# Mutations in a helical minibinder against a GINS subunit domain-containing protein

The target is a GINS subunit domain-containing protein from Euphyllophyta, possibly a single domain of it.

Target sequence: MPNFVGISTFVLVPAVFQVAANGVGLFDSSDETNKVNSKAGISQVEQGSRVELPFWLARELHLRQAVSISLPPCFNQKTRDELAADAAHVDLKNRCPYFYELGCKLFALFGDKSIAFLLLAAFQTRYKEVLIKAQTAALAVAPKFLTILTKEETKLYEAAQSSMAAFKKWRMGGPRFQKASVLGRKRRPSD

Starting design, a 64-residue minibinder: NFFEFLEASIPALFFLELAKNTDDDDEAEEYKEFAKEQLEKFKEKFKEYDDDDVEELFEFLFNN

The two are predicted to dock like this:
Amino acid sequence: MPNFVGISTFVLVPAVFQVAANGVGLFDSSDETNKVNSKAGISQVEQGSRVELPFWLARELHLRQAVSISLPPCFNQKTRDELAADAAHVDLKNRCPYFYELGCKLFALFGDKSIAFLLLAAFQTRYKEVLIKAQTAALAVAPKFLTILTKEETKLYEAAQSSMAAFKKWRMGGPRFQKASVLGRKRRPSD
Amino acid sequence: NFFEFLEASIPALFFLELAKNTDDDDEAEEYKEFAKEQLEKFKEKFKEYDDDDVEELFEFLFNN
């Protein structure tokens, strides 16, 4: 199973150059930065240019004061308002598949506590829905609900469903009955 | 990582919630028994977290 912990580092974020990238010496203080800028195709941008950069590159340029980073659209005011109104029904899957991981990285970068509060409020509401839907999954398919979950939330849903399979084995005589046979059974066939 | 911690706690949390929503006392007790065993496995896996950290997580997830 692939580990998605680092995938949000490739998510594109909006950035504005604070210095001209085509100037000699502005980016020659680091070979790694120059190689990365060449790969991203940004060696020929003017000051004030608006671009979308992978988060890892935007962060490096931001730390060098070469760009200013703004919040990606999935953290804009519209998304925040939608989550405040009805967090459980916002389509985060298509908008930001790693919403929580990216949100944590943005919080670490900006120190903006409003990002942390947004993540917590959204998660609390949506997590309750994940558990409710996982309880009923054996009765019906819930394909529409799964289409709005982030990847983090989908893993939680899958963990809940897997625990149902483990419980059925436990109930039917797995490790529970091996321990119970040592302790004896309270239920008897003649009763 | 918070989501790895949370994912590992799901078997305990999920079955505690099932027990609260089940009308059959015998079935609710089975859910609680399974949840207790899963909680002990979780605590063994995450020994560096004390009981207050685990309780705070459960409080956050169930009461808010």
């Amino acid at each position: 199973m692939p580990n998605f912990v680092g995938i949000s580092t490739f998510v594109l974020v909006p950035a504005v150059f604070q210095v001209a990238a085509n100037g000699v010496g502005l980016f020659d203080s680091s070979d790694e930065t120059n190689k990365v800028n060449s790969k991203a195709g940004i060696s020929q941008v003017e000051q004030g240019s608006r671009v979308e950069l992978p988060f890892w590159l935007a962060r490096e340029l931001h730390l060098r004061q070469a760009v200013s980073i703004s919040l990606p659209p999935c953290f804009n005011q519209k998304t925040r308002d939608e989550l405040a109104a009805d967090a459980a029904h916002v389509d985060l899957k298509n908008r930001c598949p790693y919403f929580y991981e990216l949100g944590c990285k943005l919080f670490a970068l900006f120190g903006d506590k409003s990002i942390a509060f947004l993540l917590l409020a959204a998660f609390q509401t949506r997590y309750k829905e994940v558990l409710i839907k996982a309880q009923t999954a054996a009765l019906a398919v819930a394909p529409k609900f799964l289409t709005i979950l982030t990847k983090e939330e989908t893993k939680l849903y899958e963990a809940a469903q897997s625990s149902m399979a483990a419980f059925k084995k436990w109930r039917m005589g797995g490790p529970r009955f091996q321990k119970a046979s040592v302790l004896g059974r309270k239920r008897r066939p003649s009763d | 990582n918070f989501f790895e911690f949370l994912e590992a706690s799901i078997p305990a949390l999920f079955f505690l919630e099932l027990a609260k929503n089940t009308d059959d006392d015998d079935e609710a007790e089975e859910y609680k028994e399974f949840a207790k065993e899963q909680l002990e496995k979780f605590k063994e896996k995450f020994k560096e977290y004390d009981d207050d950290d685990v309780e705070e997580l459960f409080e956050f997830l169930f009461n808010n």

The site is a largely helical surface. In the starting design, binder helix 1 runs from target Tyr100 and Phe123, past Tyr127 and Leu156, to Gln135 and Met164. Helix 2 meets target Phe167, Trp170, Arg171 and Arg176, while helix 3 lies against target Leu120, Gln124 and Tyr127.

All structures and outcomes here are computed predictions, and none has been measured. Each trial mutates the binder and is compared with the working design, the best one up to that point.

## 1. Asn64Asp

Asn64, the binder's last residue, makes a backbone hydrogen bond to target Lys128. Changing it to aspartate leaves predicted affinity about the same, and the mutation is not kept. Asp64 loses that bond and only grazes target Gln124, which suggests the bond contributes little.

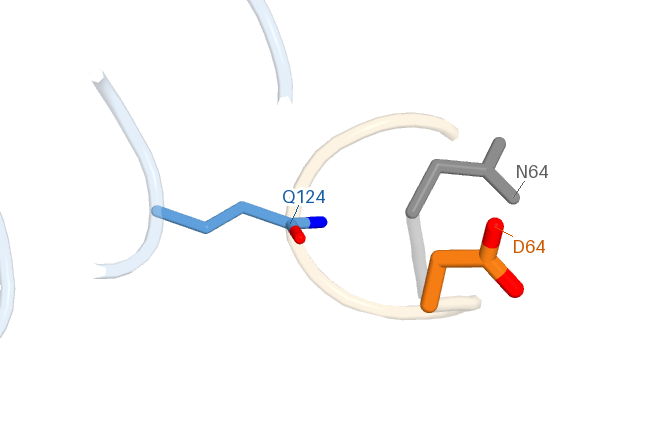
Asn64Asp beside target Gln124, with the old binder laid onto the new pose, the old side chain gray, the new one orange and the target's residues blue. These views use one predicted model apiece and draw its polar contacts as dashes; the discussion ignores those that don't recur across predictions.

## 2. Phe2Tyr

Tyrosine adds a hydroxyl to Phe2, a helix 1 residue with no lasting target contact. The mutation is expected to hurt and is dropped. The variant cannot be placed reliably on the target, and the contacts do not explain why.

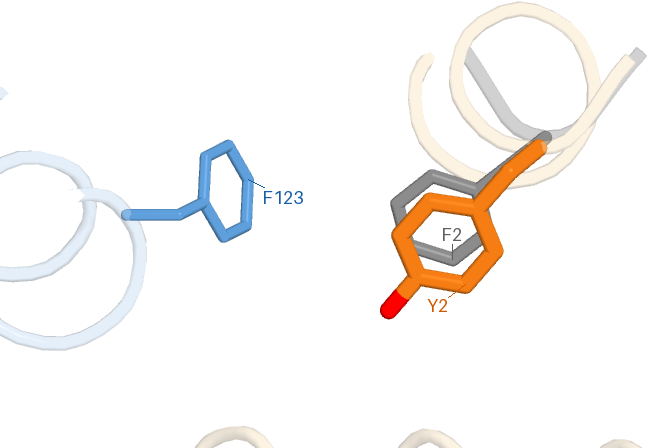
Phe2Tyr, shown with target Phe123.

## 3. Leu6Asn

Leu6 in helix 1, which rests against target Phe123 and Leu156, becomes asparagine. Predicted affinity falls, so leucine stays. No dependable binding mode emerges, probably because a polar amide is a poor partner for these nonpolar side chains.

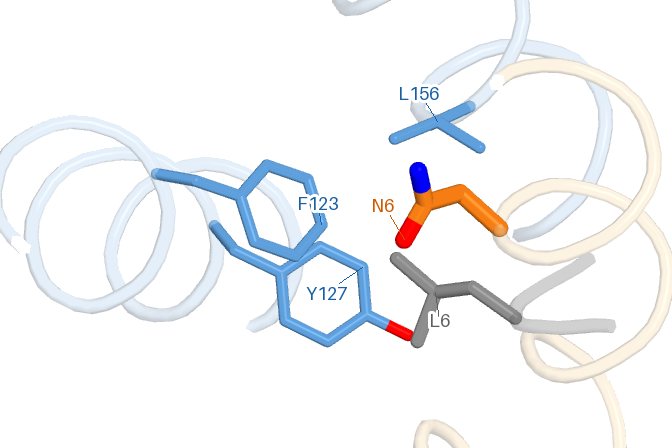
Leu6Asn with target Phe123, Tyr127 and Leu156.

## 4. Phe34Trp + Leu61Pro

Phe34 in helix 2 touches target Ala166, Phe167 and Trp170, and Leu61 in helix 3 touches target Tyr127. With tryptophan and proline in their places, the variant is expected to be a weaker binder and is discarded. Its placement is uncertain. The larger ring may crowd its neighbors, or proline may disrupt helix 3, but the effects cannot be separated.

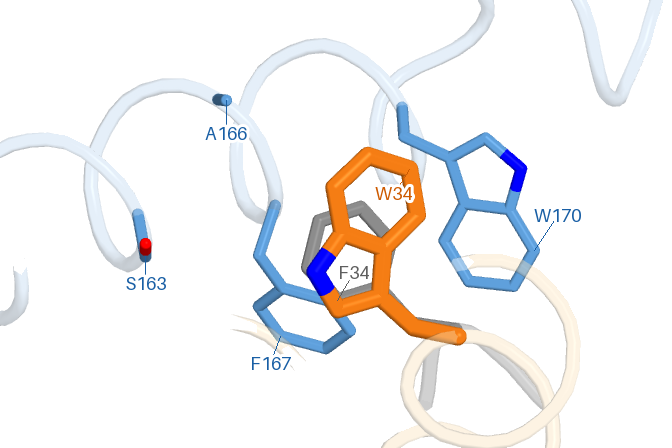
Phe34Trp with target Ser163, Ala166, Phe167 and Trp170.

## 5. Asn21Tyr + Asn64Tyr

Tyrosines replace Asn21 in helix 1, which brushes target Gln135, and binder Asn64, with its backbone hydrogen bond to target Lys128. The pair is expected to hurt, and neither is retained. The model gives no clear bound arrangement. Bulky rings may fit badly at these edges, though neither mutation can be singled out.

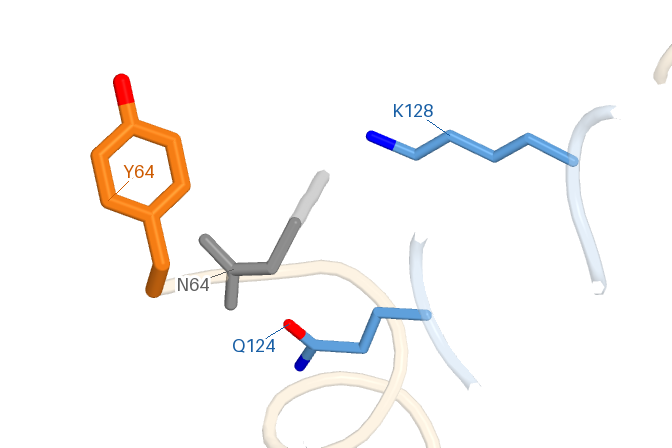
Asn64Tyr, laid onto the earlier design's pose, with target Gln124 and Lys128.

## 6. Phe15Tyr

Phe15 in helix 1, lying against target Ser163, Met164 and Phe167, gains a hydroxyl. Predicted affinity falls, and the starting sequence remains the working design. The variant has no well-defined position on the target. Plausibly the hydroxyl lacks room, or must shed water without finding a hydrogen-bond partner.

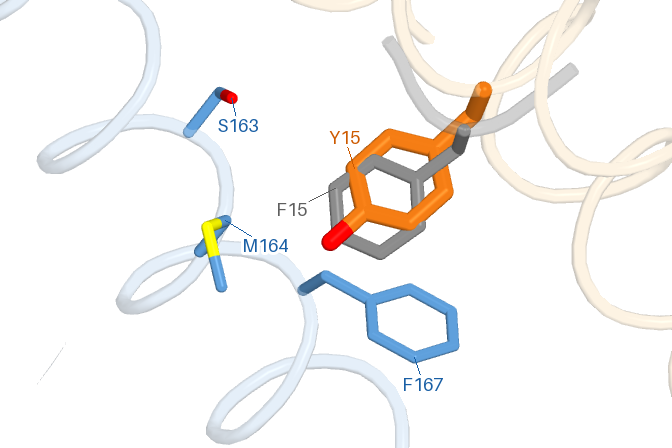
Phe15Tyr with target Ser163, Met164 and Phe167.

## 7. Ile10His

Histidine replaces Ile10 in helix 1, which contacts target Tyr127, Leu156, Ala159 and Ala160. The variant is expected to be a stronger binder and becomes the working design.

His10 still lies against target Tyr127, Leu156 and Ala159, and it hydrogen-bonds to Tyr127 and the backbone of Leu156. The ring probably suits this spot because it fills space while finding partners for its polar atoms. Elsewhere, binder Glu7 gains packing and a salt bridge with target Lys155, and binder Phe62 meets target Tyr127. Packing is lost between binder Phe3, Pro11 and Phe60 and target Leu156, Ser163 and Gln124, respectively.

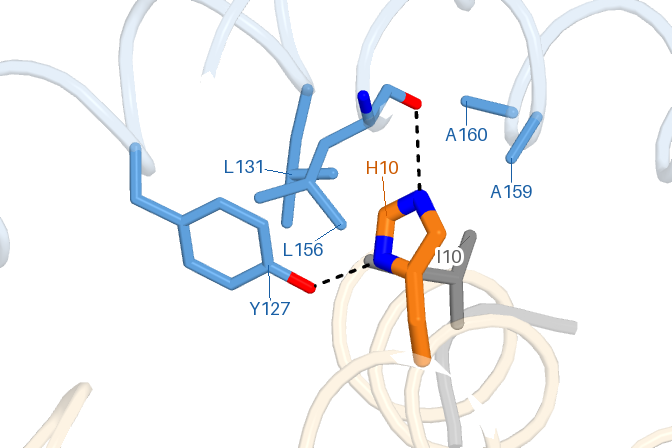
Ile10His with target Tyr127, Leu131, Leu156, Ala159 and Ala160.

## 8. Leu61Glu

Binder Leu61, now touching both Phe123 and Tyr127 of the target, becomes glutamate. Predicted affinity falls sharply, and the mutation is rejected. No convincing complex is modelled. The likely cause is the cost of pressing a charged carboxylate against aromatic rings in place of a nonpolar side chain.

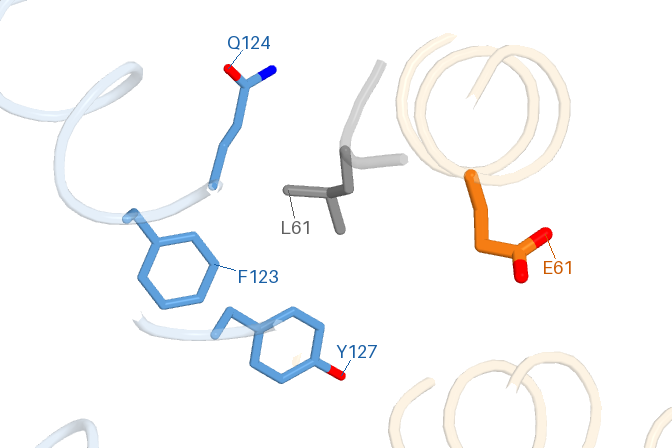
Leu61Glu, laid onto the earlier design's pose, with target Phe123, Gln124 and Tyr127.

## 9. Leu6Ala

Alanine shortens binder Leu6, which contacts target Phe123 in the working design. This is expected to hurt greatly and is not adopted. The binder's placement becomes unreliable. Since alanine is nonpolar and favors helices, the result suggests that this position also needs leucine's reach.

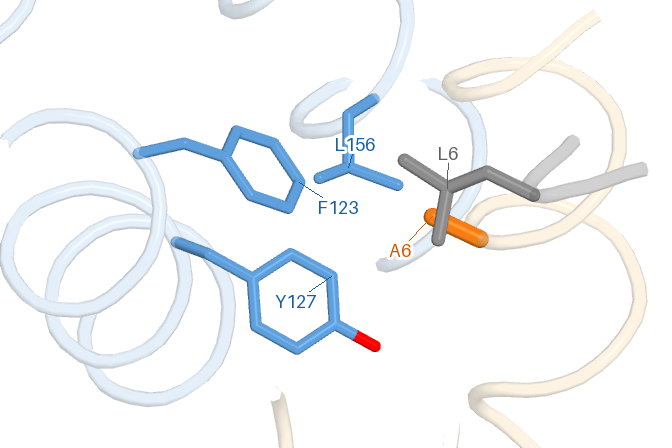
Leu6Ala with target Phe123, Tyr127 and Leu156.

## 10. Pro11Asp + Asn64Thr

Aspartate replaces Pro11 in helix 1, which only skims target Ser163, and threonine replaces binder Asn64, now hydrogen-bonded to target Gln124. The variant is expected to be a much weaker binder and is set aside. It has no trustworthy bound position. A new charge near the interface, an altered helix shape or loss of the terminal bond could each contribute.

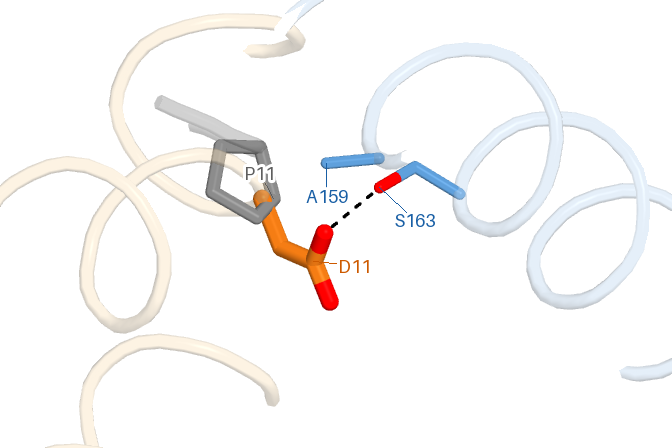
Pro11Asp with target Ala159 and Ser163.

## 11. Phe34Leu

Binder Phe34, seated against target Ala166, Phe167 and Trp170, becomes leucine. Predicted affinity falls steeply, so phenylalanine stays. The model cannot settle the variant on the target. Hydrophobicity alone seems insufficient here, perhaps because the target's aromatic side chains need a broad, flat partner.

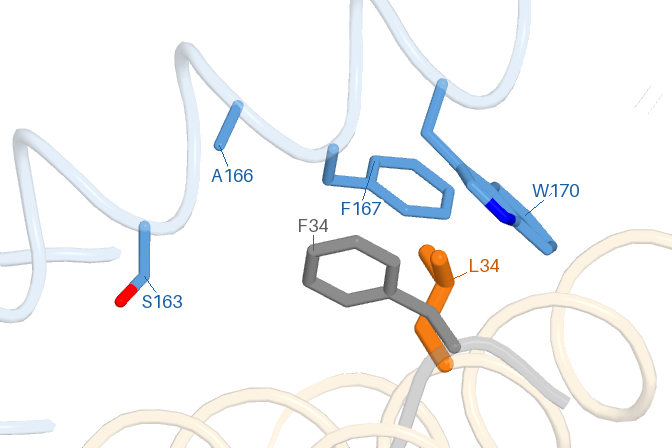
Phe34Leu, laid onto the earlier design's pose, with target Ser163, Ala166, Phe167 and Trp170.

## 12. Leu6Phe + Asn64Arg

Binder Leu6, against target Phe123, becomes phenylalanine, while binder Asn64, hydrogen-bonded to target Gln124, becomes arginine. Together they are expected to hurt, and both are dropped.

Phe6 reaches target Phe123, Tyr127 and Leu156, but Arg64 makes no persistent contact, and binder His10 no longer touches target Ala159. The larger ring may displace His10, although the arginine could also be responsible.

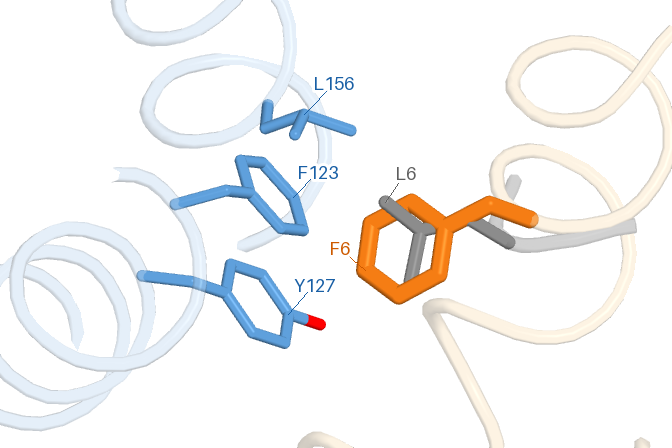
Leu6Phe with target Phe123, Tyr127 and Leu156.

## 13. Phe3Trp + Lys47Pro

Tryptophan replaces Phe3 in helix 1, which lies on target Tyr100 and Phe123, and proline replaces Lys47, a binder loop residue without a stable target contact. Predicted affinity rises, and both mutations join the working design.

Trp3 keeps the aromatic contacts and extends to target Glu152, while Pro47 stays off the interface. The larger ring may cover this patch better, and proline may stiffen the loop, but neither is tested alone.

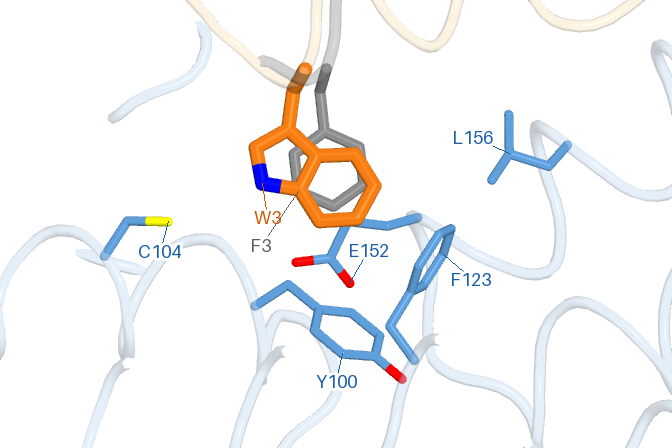
Phe3Trp with target Tyr100, Cys104, Phe123, Glu152 and Leu156.

## 14. Phe62Tyr

Phe62 in helix 3, in contact with target Tyr127, Lys128 and Leu131, becomes tyrosine. The variant is expected to be a far weaker binder and is not kept. Tyr62 hydrogen-bonds to target Tyr127 and still touches it and Leu131, but loses Lys128. The new bond apparently fails to repay the cost of desolvating the hydroxyl or shifting the ring.

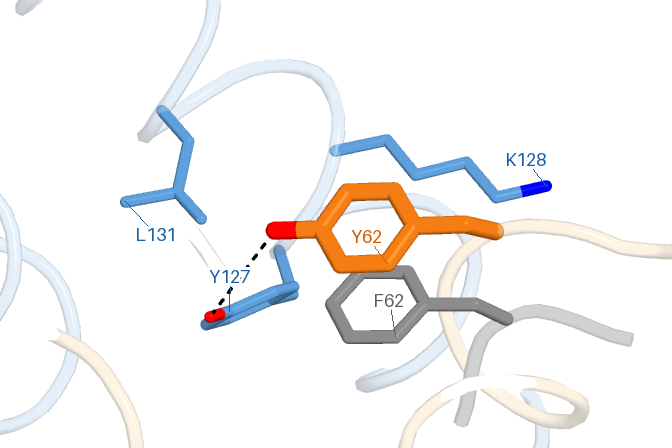
Phe62Tyr with target Tyr127, Lys128 and Leu131.

## 15. Leu18Phe + Leu61Gln

Leu18 in helix 1, touching target Gln135, becomes phenylalanine, and binder Leu61, touching target Phe123 and Tyr127, becomes glutamine. Predicted affinity falls markedly, and the pair is discarded. The bound geometry is unresolved. A polar residue at position 61 would be a cause consistent with Leu61Glu, but crowding by Phe18 cannot be excluded.

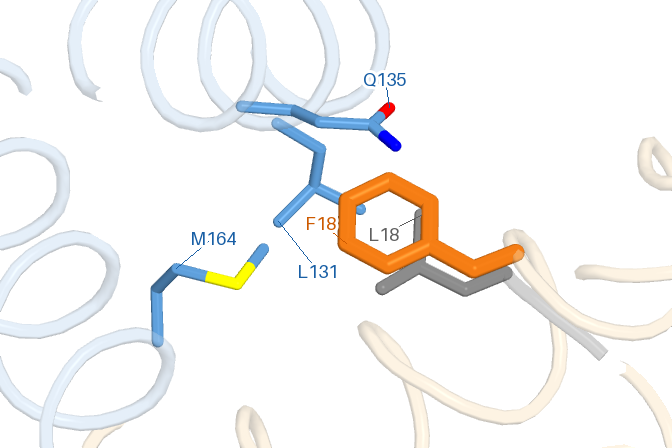
Leu18Phe with target Leu131, Gln135 and Met164.

## 16. Glu17Phe

Phenylalanine replaces Glu17, a helix 1 residue that holds no regular contact with the target. The mutation is expected to help and is kept. Phe17 settles against target Leu131 and Ile132, while a salt bridge between binder Glu27 and target Arg171 is lost. Covering this nonpolar surface probably outweighs the lost ion pair.

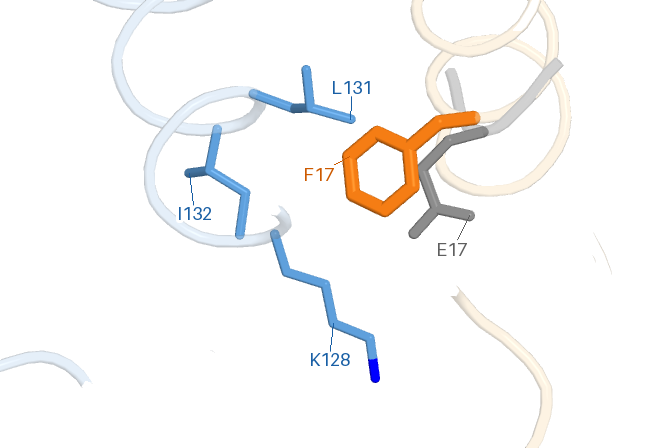
Glu17Phe with target Lys128, Leu131 and Ile132.

## Final design

The best design overall carries Phe3Trp + Ile10His + Glu17Phe + Lys47Pro. It is expected to be a much stronger binder than the starting design, and its interface is modelled with confidence.

Final sequence: NFWEFLEASHPALFFLFLAKNTDDDDEAEEYKEFAKEQLEKFKEKFPEYDDDDVEELFEFLFNN

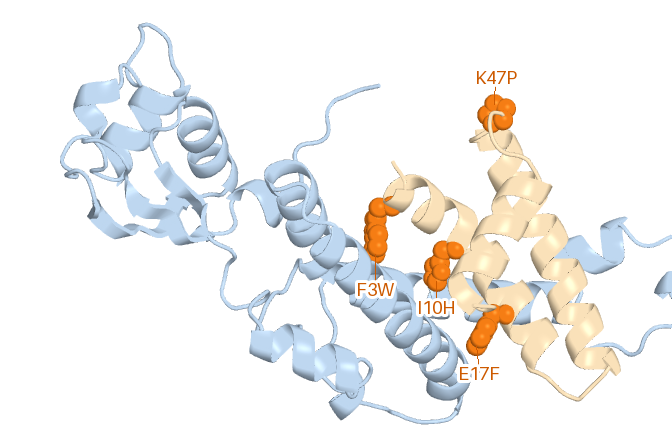
The whole final complex, with the target pale blue, the binder pale orange and the side chains that differ from the start as orange spheres.

## What the target wants from a binder

The predictions favor a mostly nonpolar, aromatic face on binder helix 1. It has leucine at position 6 against target Phe123, phenylalanine at 15 against target Met164 and Phe167, and phenylalanine at 17 over target Leu131 and Ile132. Tryptophan at 3, beside target Tyr100, is favored in combination with proline at 47. Within this face, histidine at 10 is preferred to isoleucine, probably because target Tyr127 and the Leu156 backbone offer hydrogen bonds.

On the other helices, the predictions favor phenylalanine at 34 against target Phe167 and Trp170, and leucine at 61 and phenylalanine at 62 around target Tyr127. Other modelled contacts are untested by mutation: binder Phe14 sits between target Leu131 and Met164, binder Glu7, Glu30 and Glu33 form salt bridges to the target's Lys155, Arg171 or Arg176, and binder Glu37 hydrogen-bonds to target Trp170.

The predictions disfavor polar or very small side chains at binder position 6, negative charge at 61, leucine at 34, and tyrosine in place of phenylalanine at 2, 15 or 62. No variant that alters Asn64 improves predicted affinity. Extra contacts or a new hydrogen bond do not by themselves raise it, and appear most useful where the surrounding nonpolar fit is largely preserved.